# Nanobody mutations against a cupin 2 barrel protein

The target is a Cupin 2 conserved barrel domain protein from Hyphomicrobiales.

Target sequence: MSDTPNPLDLMVVAPNNTKVLCENERVRVLEFQAKAGDHIGLHEHPEMVVYVLQRGRRSFTDEDGTVTVSDPEVGTAFIRTGRTVHTEEVLEDFRGLLIEFKG

Starting nanobody, numbered sequentially rather than by an antibody scheme: EVQLLESGGGEVQPGGSLRLSCAASGFTLSKSTMSWYRQAPGKQREWVSVITPKGGTSYAESVKGRFTISRDNAKNTLYLQMSSLRAEDTAVYYCAKEKRPTPYRVDLYWGQGTLVTVKP

Computed backbone of the complex, before any changes:
Amino acid sequence: MSDTPNPLDLMVVAPNNTKVLCENERVRVLEFQAKAGDHIGLHEHPEMVVYVLQRGRRSFTDEDGTVTVSDPEVGTAFIRTGRTVHTEEVLEDFRGLLIEFKG
Amino acid sequence: EVQLLESGGGEVQPGGSLRLSCAASGFTLSKSTMSWYRQAPGKQREWVSVITPKGGTSYAESVKGRFTISRDNAKNTLYLQMSSLRAEDTAVYYCAKEKRPTPYRVDLYWGQGTLVTVKP
């Protein structure tokens, strides 16, 4: 059946950390909120913009094992181009908007 | 033709362990994203776990630390090792193969399911 949520979608993997703020056929905007110590299991994102609402250090590990640390200031917007697949360790409480572009 | 055949279900006491198997044919299991789902009586089918071709895994919050998804590529077989079983784990368990993904929705091939009953 084609009505099944993608098991790698962040909303499926971490439903308690995400809330849909708005959505149409071109974009989905999520609020992501997490506490220090949270582990976010393997999930994927389409191309998106991240806007930081509450600064918090996070560590991402992609499927090749590459680790990237992110700690941008409140009010920072940045683009993750293309599809990404990673796990996430939340080192400090974080809140942000994920503006996902539908293909 | 894609076929998925689950086995290993049965009755088990609370706290017990059980390993489910899903024999796959018609495709190479290790080249597909594979999932386990379950459906308790009167409830909607819910996602349990996923494994990607590169071996990455994720688990539903309700089963983290108790269930392990794995595969044996030589046998073209997917597994779900379940431990510390509870009454709320009673369900028909389904193996699923990704057919046509989008970032938000997937089309899946389903097995016929195997029943797990955790006794009160």

All structures and binding outcomes here come from a predictive model, and none is measured.

## Thr52Gln and Val106Glu

Q: How do Thr52Gln in CDR2 and Val106Glu in CDR3 affect the starting design?

A: Predicted binding is greatly reduced, and the variant has no reliable pose. In the starting binder, Thr52 hydrogen bonds to target Glu63, while Val106 pairs backbones with target Thr4 and rests against Asn6 and Pro7. A charged glutamate probably suits that uncharged stretch poorly, though either mutation could be responsible.

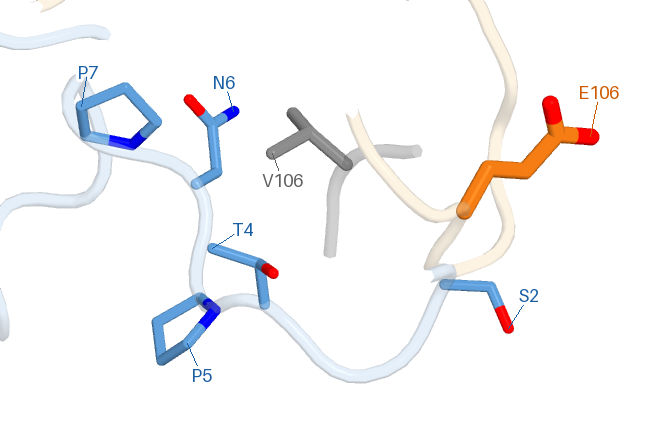
Val106Glu is overlaid on the earlier pose, with the old side chain gray, the new one orange and target residues, including Thr4, Asn6 and Pro7, blue. Throughout, dashed lines are the polar contacts of just the one model drawn; the text counts only contacts that most of the models share.

## Ser35Leu, Tyr104Leu and Asp107Met

Q: What follows from Ser35Leu in CDR1 with Tyr104Leu and Asp107Met in CDR3?

A: The set is predicted to be very damaging, leaving the binder's placement uncertain. Binder Tyr104 ordinarily lies against target Arg28 and Lys102 and hydrogen bonds to target Glu100. Leucine has neither ring nor hydroxyl, which may explain the loss, although binder Asp107, bonded to the target's Ser2 backbone, is also replaced.

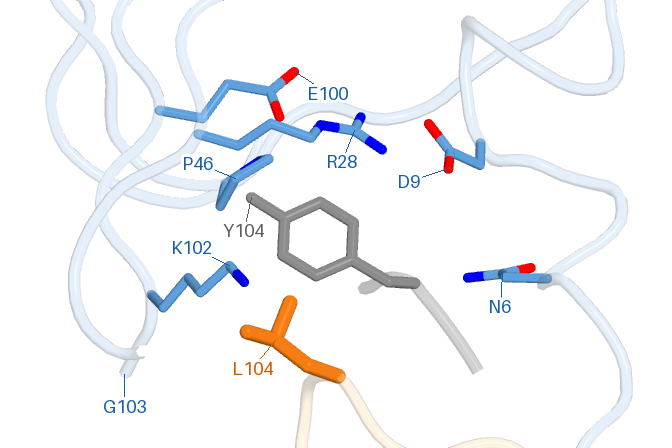
Tyr104Leu is laid onto the earlier pose beside target Arg28, Glu100 and Lys102.

## Thr102Tyr and Arg105Phe

Q: How does CDR3 respond to two aromatic mutations, Thr102Tyr and Arg105Phe?

A: Predicted affinity decreases sharply. The backbones of binder residues 102 and 103 both lose their hydrogen bonds to target Asn6. The new phenylalanine covers target Ser2 through Thr4, but lacks arginine's bond to the Asp3 backbone and its contact with Pro5. The added rings apparently cannot make up for these losses.

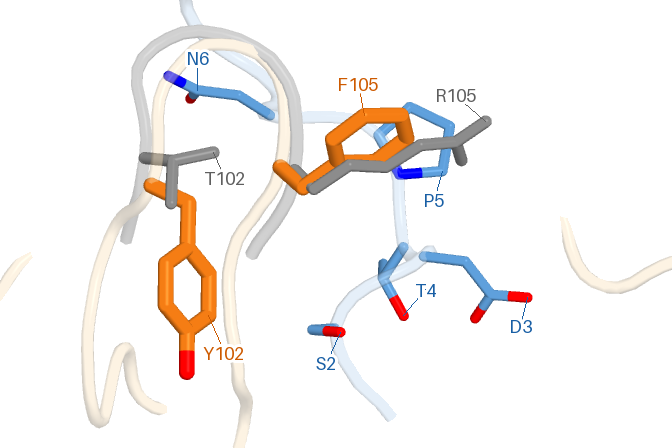
Arg105Phe and Thr102Tyr appear with target Ser2 through Asn6.

## Gly56Tyr and Tyr104Phe

Q: What happens with Gly56Tyr in CDR2 and Tyr104Phe in CDR3?

A: Predicted binding falls far below the start, with no dependable pose. Phenylalanine keeps the ring but has no hydroxyl to offer target Glu100. Binder Gly56 only grazes target Leu42 and Glu63, yet a bulky tyrosine there might crowd the loop. The two effects cannot be separated.

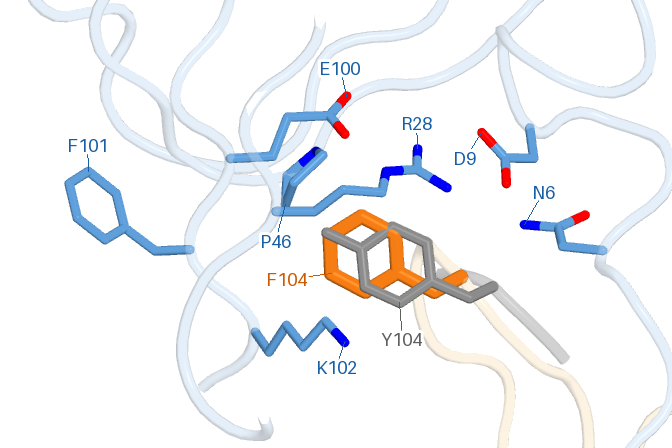
Tyr104Phe is shown among target Arg28, Glu100 and Lys102.

## Ser58Asn and Arg105Tyr

Q: What do Ser58Asn in CDR2 and Arg105Tyr in CDR3 do together?

A: Predicted binding is improved, and both mutations pass into the running best. Binder Asn58 keeps serine's hydrogen bond to the target's Leu42 backbone. Binder Tyr105 gives up the bond to target Asp3 but lies along Ser2 through Pro5, and binder Val106 gains a backbone bond to target Ser2. This broader hold on the target's N-terminal segment may outweigh the packing lost at its Pro7, Val12 and Val13.

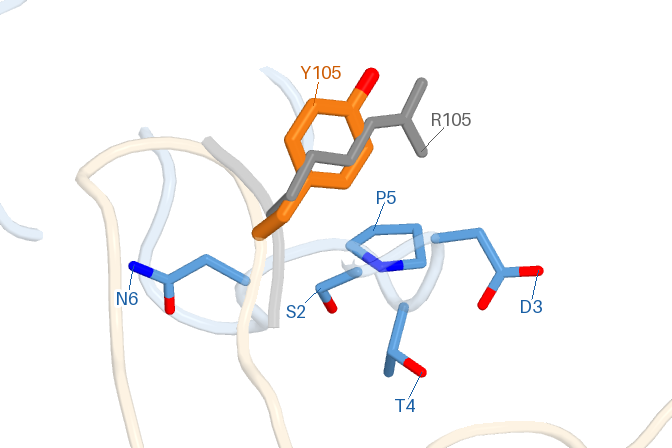
Arg105Tyr is drawn alongside target Ser2 through Asn6.

## Pro103Val and Asp107Tyr

Q: How does the running best fare with Pro103Val and Asp107Tyr in CDR3?

A: Predicted affinity decreases steeply, and the complex cannot be modelled with confidence. Binder Pro103 normally sits against target Pro46 and bonds through its backbone to target Asn6, while binder Asp107 touches target Ser2. Proline's rigid ring may shape the loop in a way valine cannot.

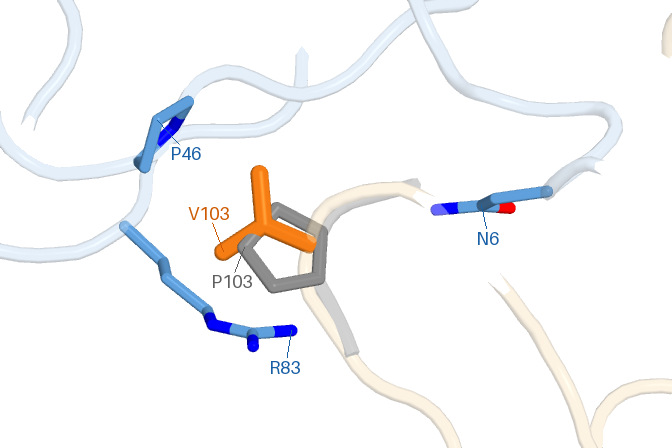
Pro103Val appears near target Asn6, Pro46 and Arg83.

## Thr52Gln and Asn58Asp

Q: What is the effect of Thr52Gln and Asn58Asp, both in CDR2?

A: The pair is predicted to be severely damaging, and no trustworthy pose emerges. Both original side chains make hydrogen bonds, Thr52 to target Glu63 and Asn58 to the target's Leu42 backbone. Glutamine may be too long for the first, and aspartate brings a negative charge while lacking asparagine's hydrogen bond donor.

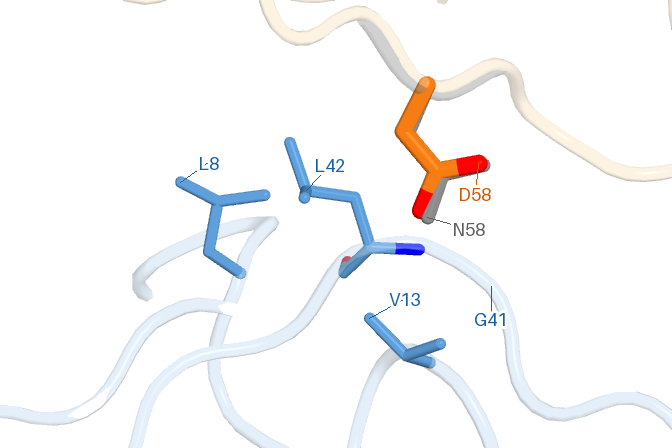
Asn58Asp is superimposed on the earlier pose near target Gly41 and Leu42.

## Pro103Met, Tyr104Gln and Leu108Gly

Q: Where do Pro103Met, Tyr104Gln and Leu108Gly in CDR3 leave the design?

A: Predicted binding is heavily reduced, with no settled placement. The binder loses the proline next to target Pro46, the aromatic ring against target Arg28 and Lys102, and the leucine on target Thr4. A more flexible loop with less packing surface is a plausible cause.

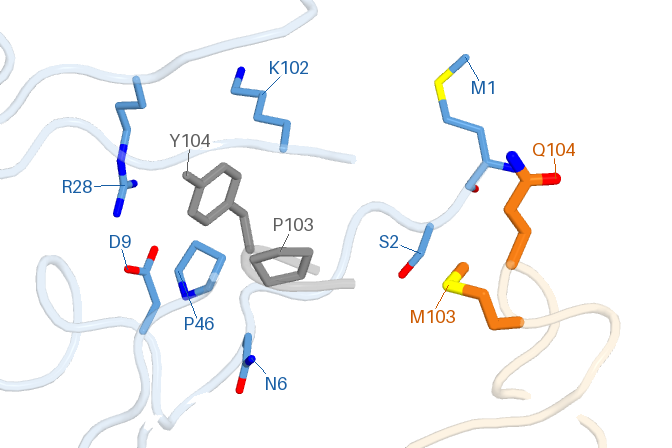
Tyr104Gln and Pro103Met are overlaid on the earlier pose with target Asn6, Arg28, Pro46 and Lys102.

## Asn58Leu and Tyr105His

Q: How does a variant with Asn58Leu and Tyr105His compare with the running best?

A: Its predicted affinity is far lower. Binder Leu58 touches target Leu8 and Gly41, but its nonpolar side chain cannot bond to the Leu42 backbone. The binder's smaller His105 reaches target Asp3 and Thr4 while losing Ser2 and Pro5. Either loss could account for the decrease.

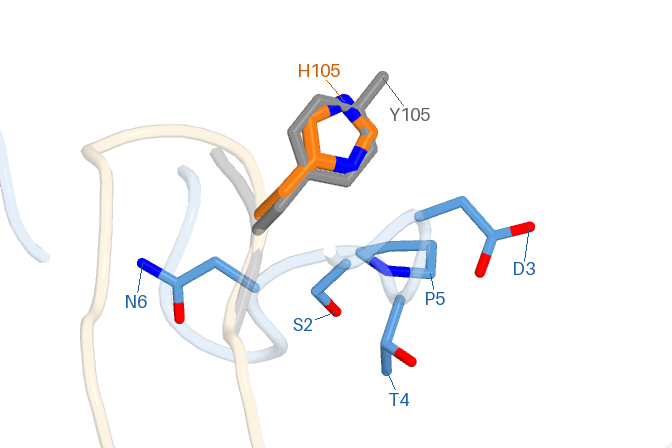
Tyr105His is shown with target Ser2 through Asn6.

## Tyr104His, Val106Thr and Asp107Tyr

Q: What comes of combining Tyr104His, Val106Thr and Asp107Tyr in CDR3?

A: The combination is predicted to be highly damaging, which the contacts do not readily explain. Binder His104 hydrogen bonds to target Arg28 and Glu100, and binder Tyr107 to target Asp3. One possible cost is that the more polar Thr106 keeps its backbone bond to target Thr4 but loses valine's packing on Thr4 and Asn6.

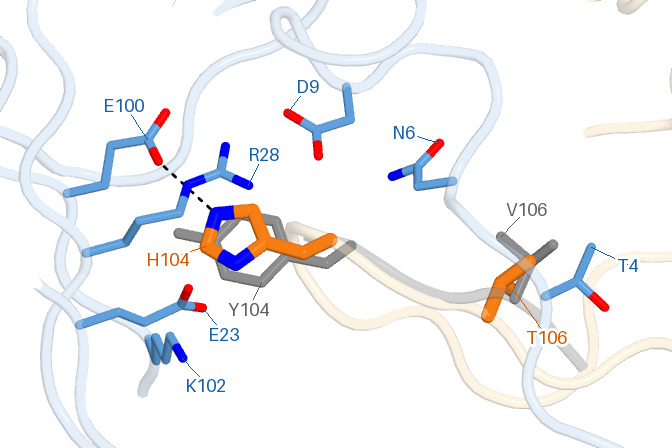
Tyr104His and Val106Thr appear with target Thr4, Asn6, Arg28 and Glu100.

## Thr52Asn and Thr57Ile

Q: What results from the CDR2 mutations Thr52Asn and Thr57Ile?

A: Predicted binding is much reduced, and the nanobody docks differently. Binder Asn52 merely brushes target Glu92 instead of bonding to Glu63, and binder Ile57 finds no lasting partner. Threonine's particular geometry at 52 may matter more than polarity alone.

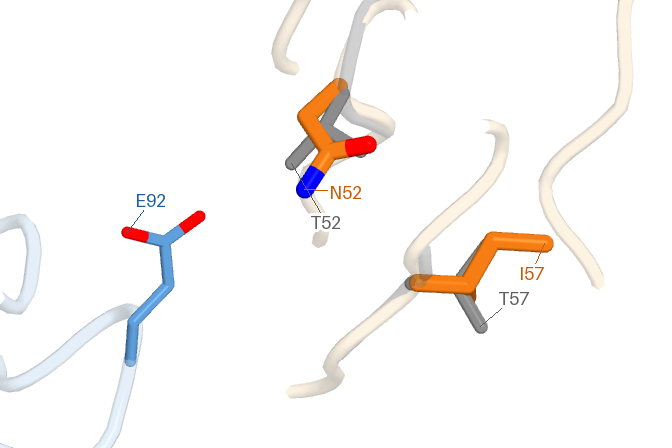
Thr52Asn and Thr57Ile are shown with target Glu92, the old binder laid onto the variant's pose.

## Asn58Ser and Asp107Ser

Q: What if Asn58Ser restores the starting serine and Asp107Ser adds another?

A: A large decrease in predicted affinity follows. Binder Ser58 touches target Leu42 without bonding to it, and binder Val106 loses its backbone bond to target Ser2. A new bond from binder Ser107 to target Asp3 and renewed packing on target Val12 and Val13 apparently do not compensate.

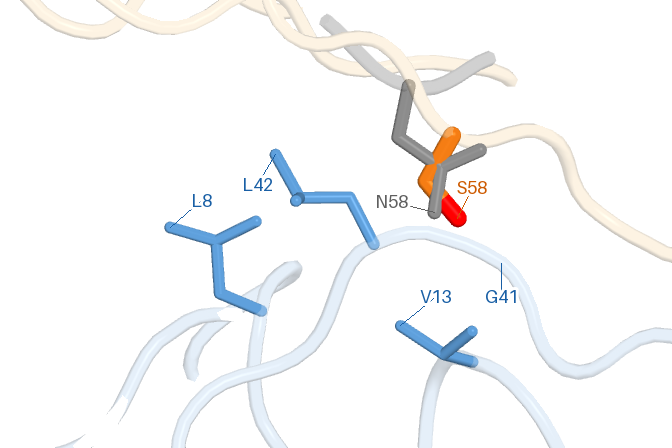
Asn58Ser is drawn with target Leu8, Val13, Gly41 and Leu42.

## Thr52Arg, Lys54Phe and Tyr104Phe

Q: How do Thr52Arg and Lys54Phe in CDR2 perform alongside Tyr104Phe?

A: They are predicted to be strongly damaging, and the pose is unresolved. Binder Thr52 and Lys54 both meet target Glu63, an acidic spot that probably suits phenylalanine poorly and may lack room for arginine at 52. The hydroxyl facing target Glu100 is also gone again.

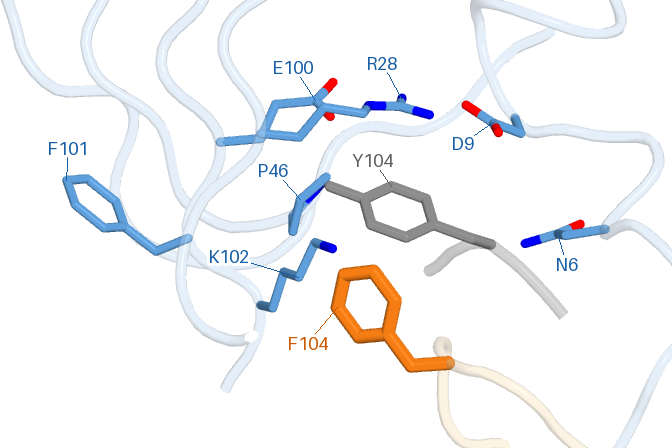
Tyr104Phe is placed on the earlier pose among target Arg28, Glu100 and Lys102.

## Lys54Arg, Pro103Ala and Asp107Asn

Q: What do Lys54Arg, Pro103Ala and Asp107Asn do to the running best?

A: Predicted binding drops steeply, without a convincing pose. Arginine preserves the positive charge near target Glu63, and asparagine keeps aspartate's size near target Ser2. Alanine removes the ring beside target Pro46, again suggesting a role for the binder's proline, though that mutation is not isolated.

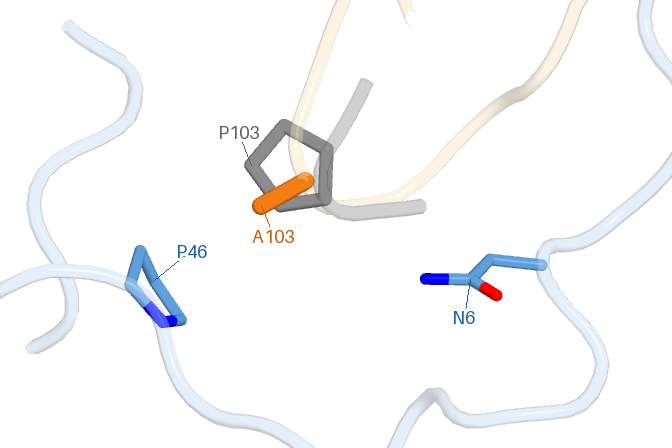
Pro103Ala appears beside target Asn6 and Pro46.

## Thr57Ile, Tyr105His and Val106Gln

Q: How does the design respond to Thr57Ile, Tyr105His and Val106Gln?

A: Predicted affinity decreases greatly. Binder residue 57 still just grazes target Leu42, but binder His105 only skims the stretch that tyrosine covers. Binder Gln106 retains the backbone bond to target Thr4 while its packing shifts from Thr4 toward Pro7. A looser fit along the N-terminal segment is the likely cost.

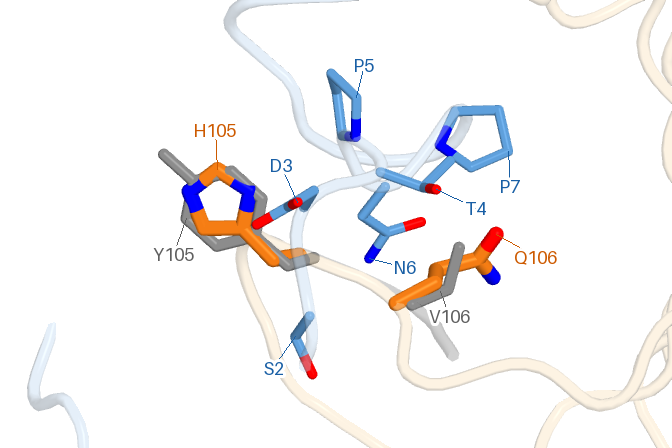
Val106Gln and Tyr105His are shown along target Ser2 through Pro7.

## Glu98Leu, Pro101Thr and Asp107Tyr

Q: What happens when CDR3 takes Glu98Leu, Pro101Thr and Asp107Tyr?

A: The set is predicted to be highly advantageous, and all three join the running best. Binder Leu98 packs against target Pro7, where glutamate has no steady contact. Binder Tyr107 covers target Met1 as well as Ser2, which binder Thr101 only brushes. Elsewhere, binder Arg100 gains a salt bridge with target Glu44 and binder Pro103 reaches target Lys102, though binder Val106 loses its bond to target Ser2.

Trading two acidic side chains for larger, uncharged ones plausibly suits the target's nonpolar Met1 and Pro7. Asp107Tyr also occurs in two variants with greatly reduced predicted binding, so the credit belongs to the combination.

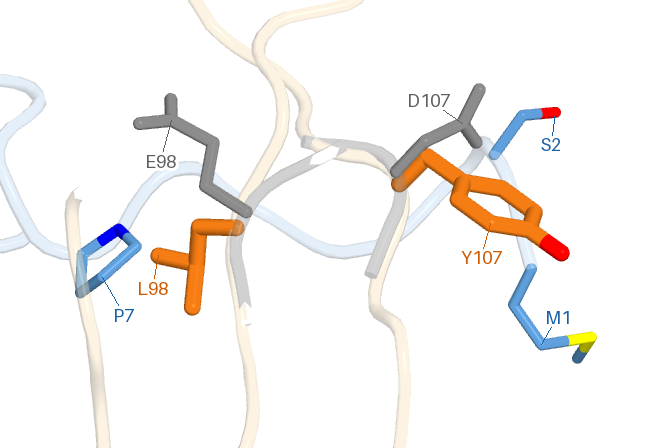
Asp107Tyr and Glu98Leu appear with target Met1, Ser2 and Pro7.

## Thr33Phe, Asn58Ile and Val106His

Q: What is the effect of one mutation per CDR, namely Thr33Phe, Asn58Ile and Val106His?

A: Predicted binding is sharply reduced, and no placement is reliable. Isoleucine cannot supply asparagine's bond to the target's Leu42 backbone. Histidine may fit poorly where valine meets target Thr4 and Asn6, and phenylalanine adds bulk near target Leu8.

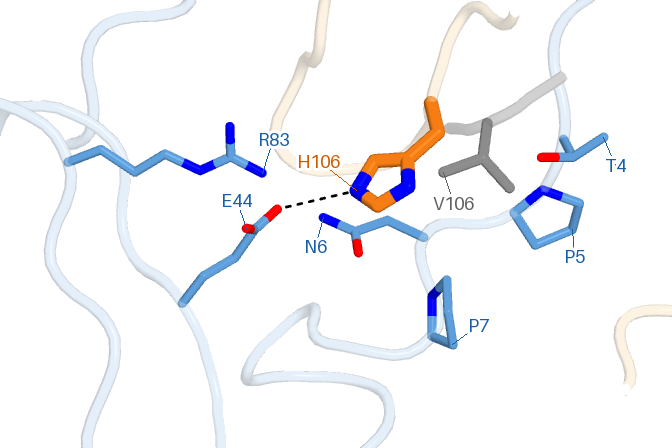
Val106His is drawn with target Thr4 through Pro7, Glu44 and Arg83.

## Thr52Tyr and Thr57Val

Q: How does CDR2 fare with Thr52Tyr and Thr57Val?

A: Predicted affinity falls far below the running best, and the binder adopts another pose. Binder Tyr52 spreads across target Thr61 through Gly65 and hydrogen bonds to Thr87, while binder Val57 has no stable contact. The tyrosine's many contacts belong to a different arrangement, which is presumably less favorable overall.

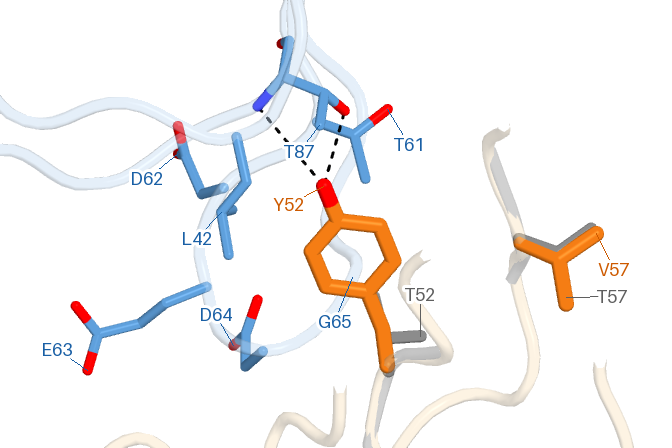
Thr52Tyr and Thr57Val appear with target Leu42, Thr61 through Gly65 and Thr87, the old binder laid onto the variant's pose.

## Asn58Ser and Thr101Ser

Q: What follows from Asn58Ser in CDR2 with Thr101Ser in CDR3?

A: Predicted binding is reduced. Binder Ser58 keeps the bond to the target's Leu42 backbone, packing on target Val12 and Val13 returns, and binder Ser101 scarcely meets the target. However, binder Leu98 leaves target Pro7, binder Val50 moves from target Leu8 to Pro7, and the salt bridge to target Glu44 disappears. Both returns to serine shift Val50 this way, suggesting that residue 58 influences how the whole binder sits.

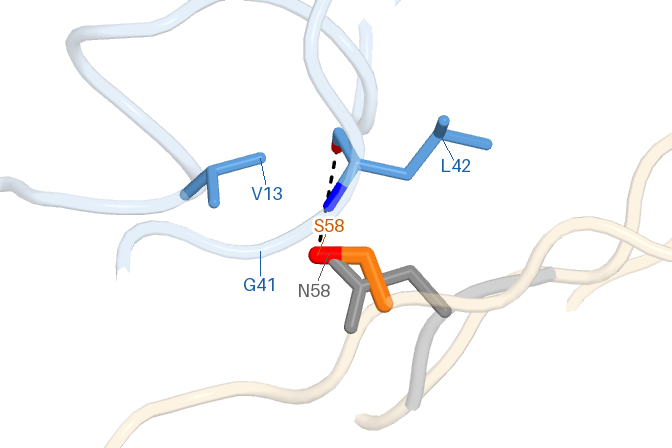
Asn58Ser is shown beside target Val13, Gly41 and Leu42.

## The resulting design

The best design overall carries Ser58Asn, Glu98Leu, Pro101Thr, Arg105Tyr and Asp107Tyr. Its predicted binding is greatly improved over the start, and its interface is modelled with confidence.

Final sequence: EVQLLESGGGEVQPGGSLRLSCAASGFTLSKSTMSWYRQAPGKQREWVSVITPKGGTNYAESVKGRFTISRDNAKNTLYLQMSSLRAEDTAVYYCAKLKRTTPYYVYLYWGQGTLVTVKP

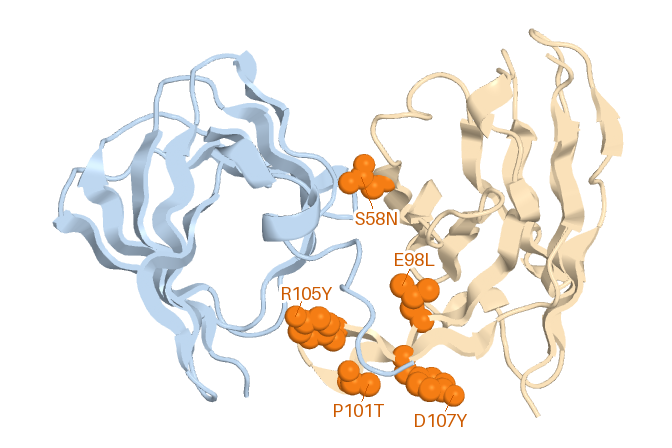
The whole final complex shows the target in pale blue and the binder in pale orange, with side chains that differ from the start as orange spheres.

## What this target wants from a binder

The predictions favor a CDR3 that follows the target's N-terminal segment, with backbone bonds from binder Pro103 and Tyr104 to target Asn6 and from binder Val106 to target Thr4. Because mutations always come in groups, individual preferences are inferred. They point to a rigid proline at binder position 103, a tyrosine at 104 reaching target Glu100, a broad tyrosine ring at 105 and a compact, nonpolar valine at 106. Leucine at 98 and tyrosine at 107 are favored together with threonine at 101, a setting in which binder Arg100 pairs with target Glu44. Binder Tyr37 and Leu108 add packing on target Thr4, as does binder Trp47 on target Pro7.

In CDR2, the predictions favor polar side chains: a small threonine at 52 for target Glu63, lysine at 54 for target Asp64, and asparagine at 58 for the target's Leu42 backbone. They disfavor variants that enlarge binder residue 52, make 58 nonpolar or acidic, replace Pro103 or Tyr104, shrink 105 to histidine, or put a polar or charged side chain at 106.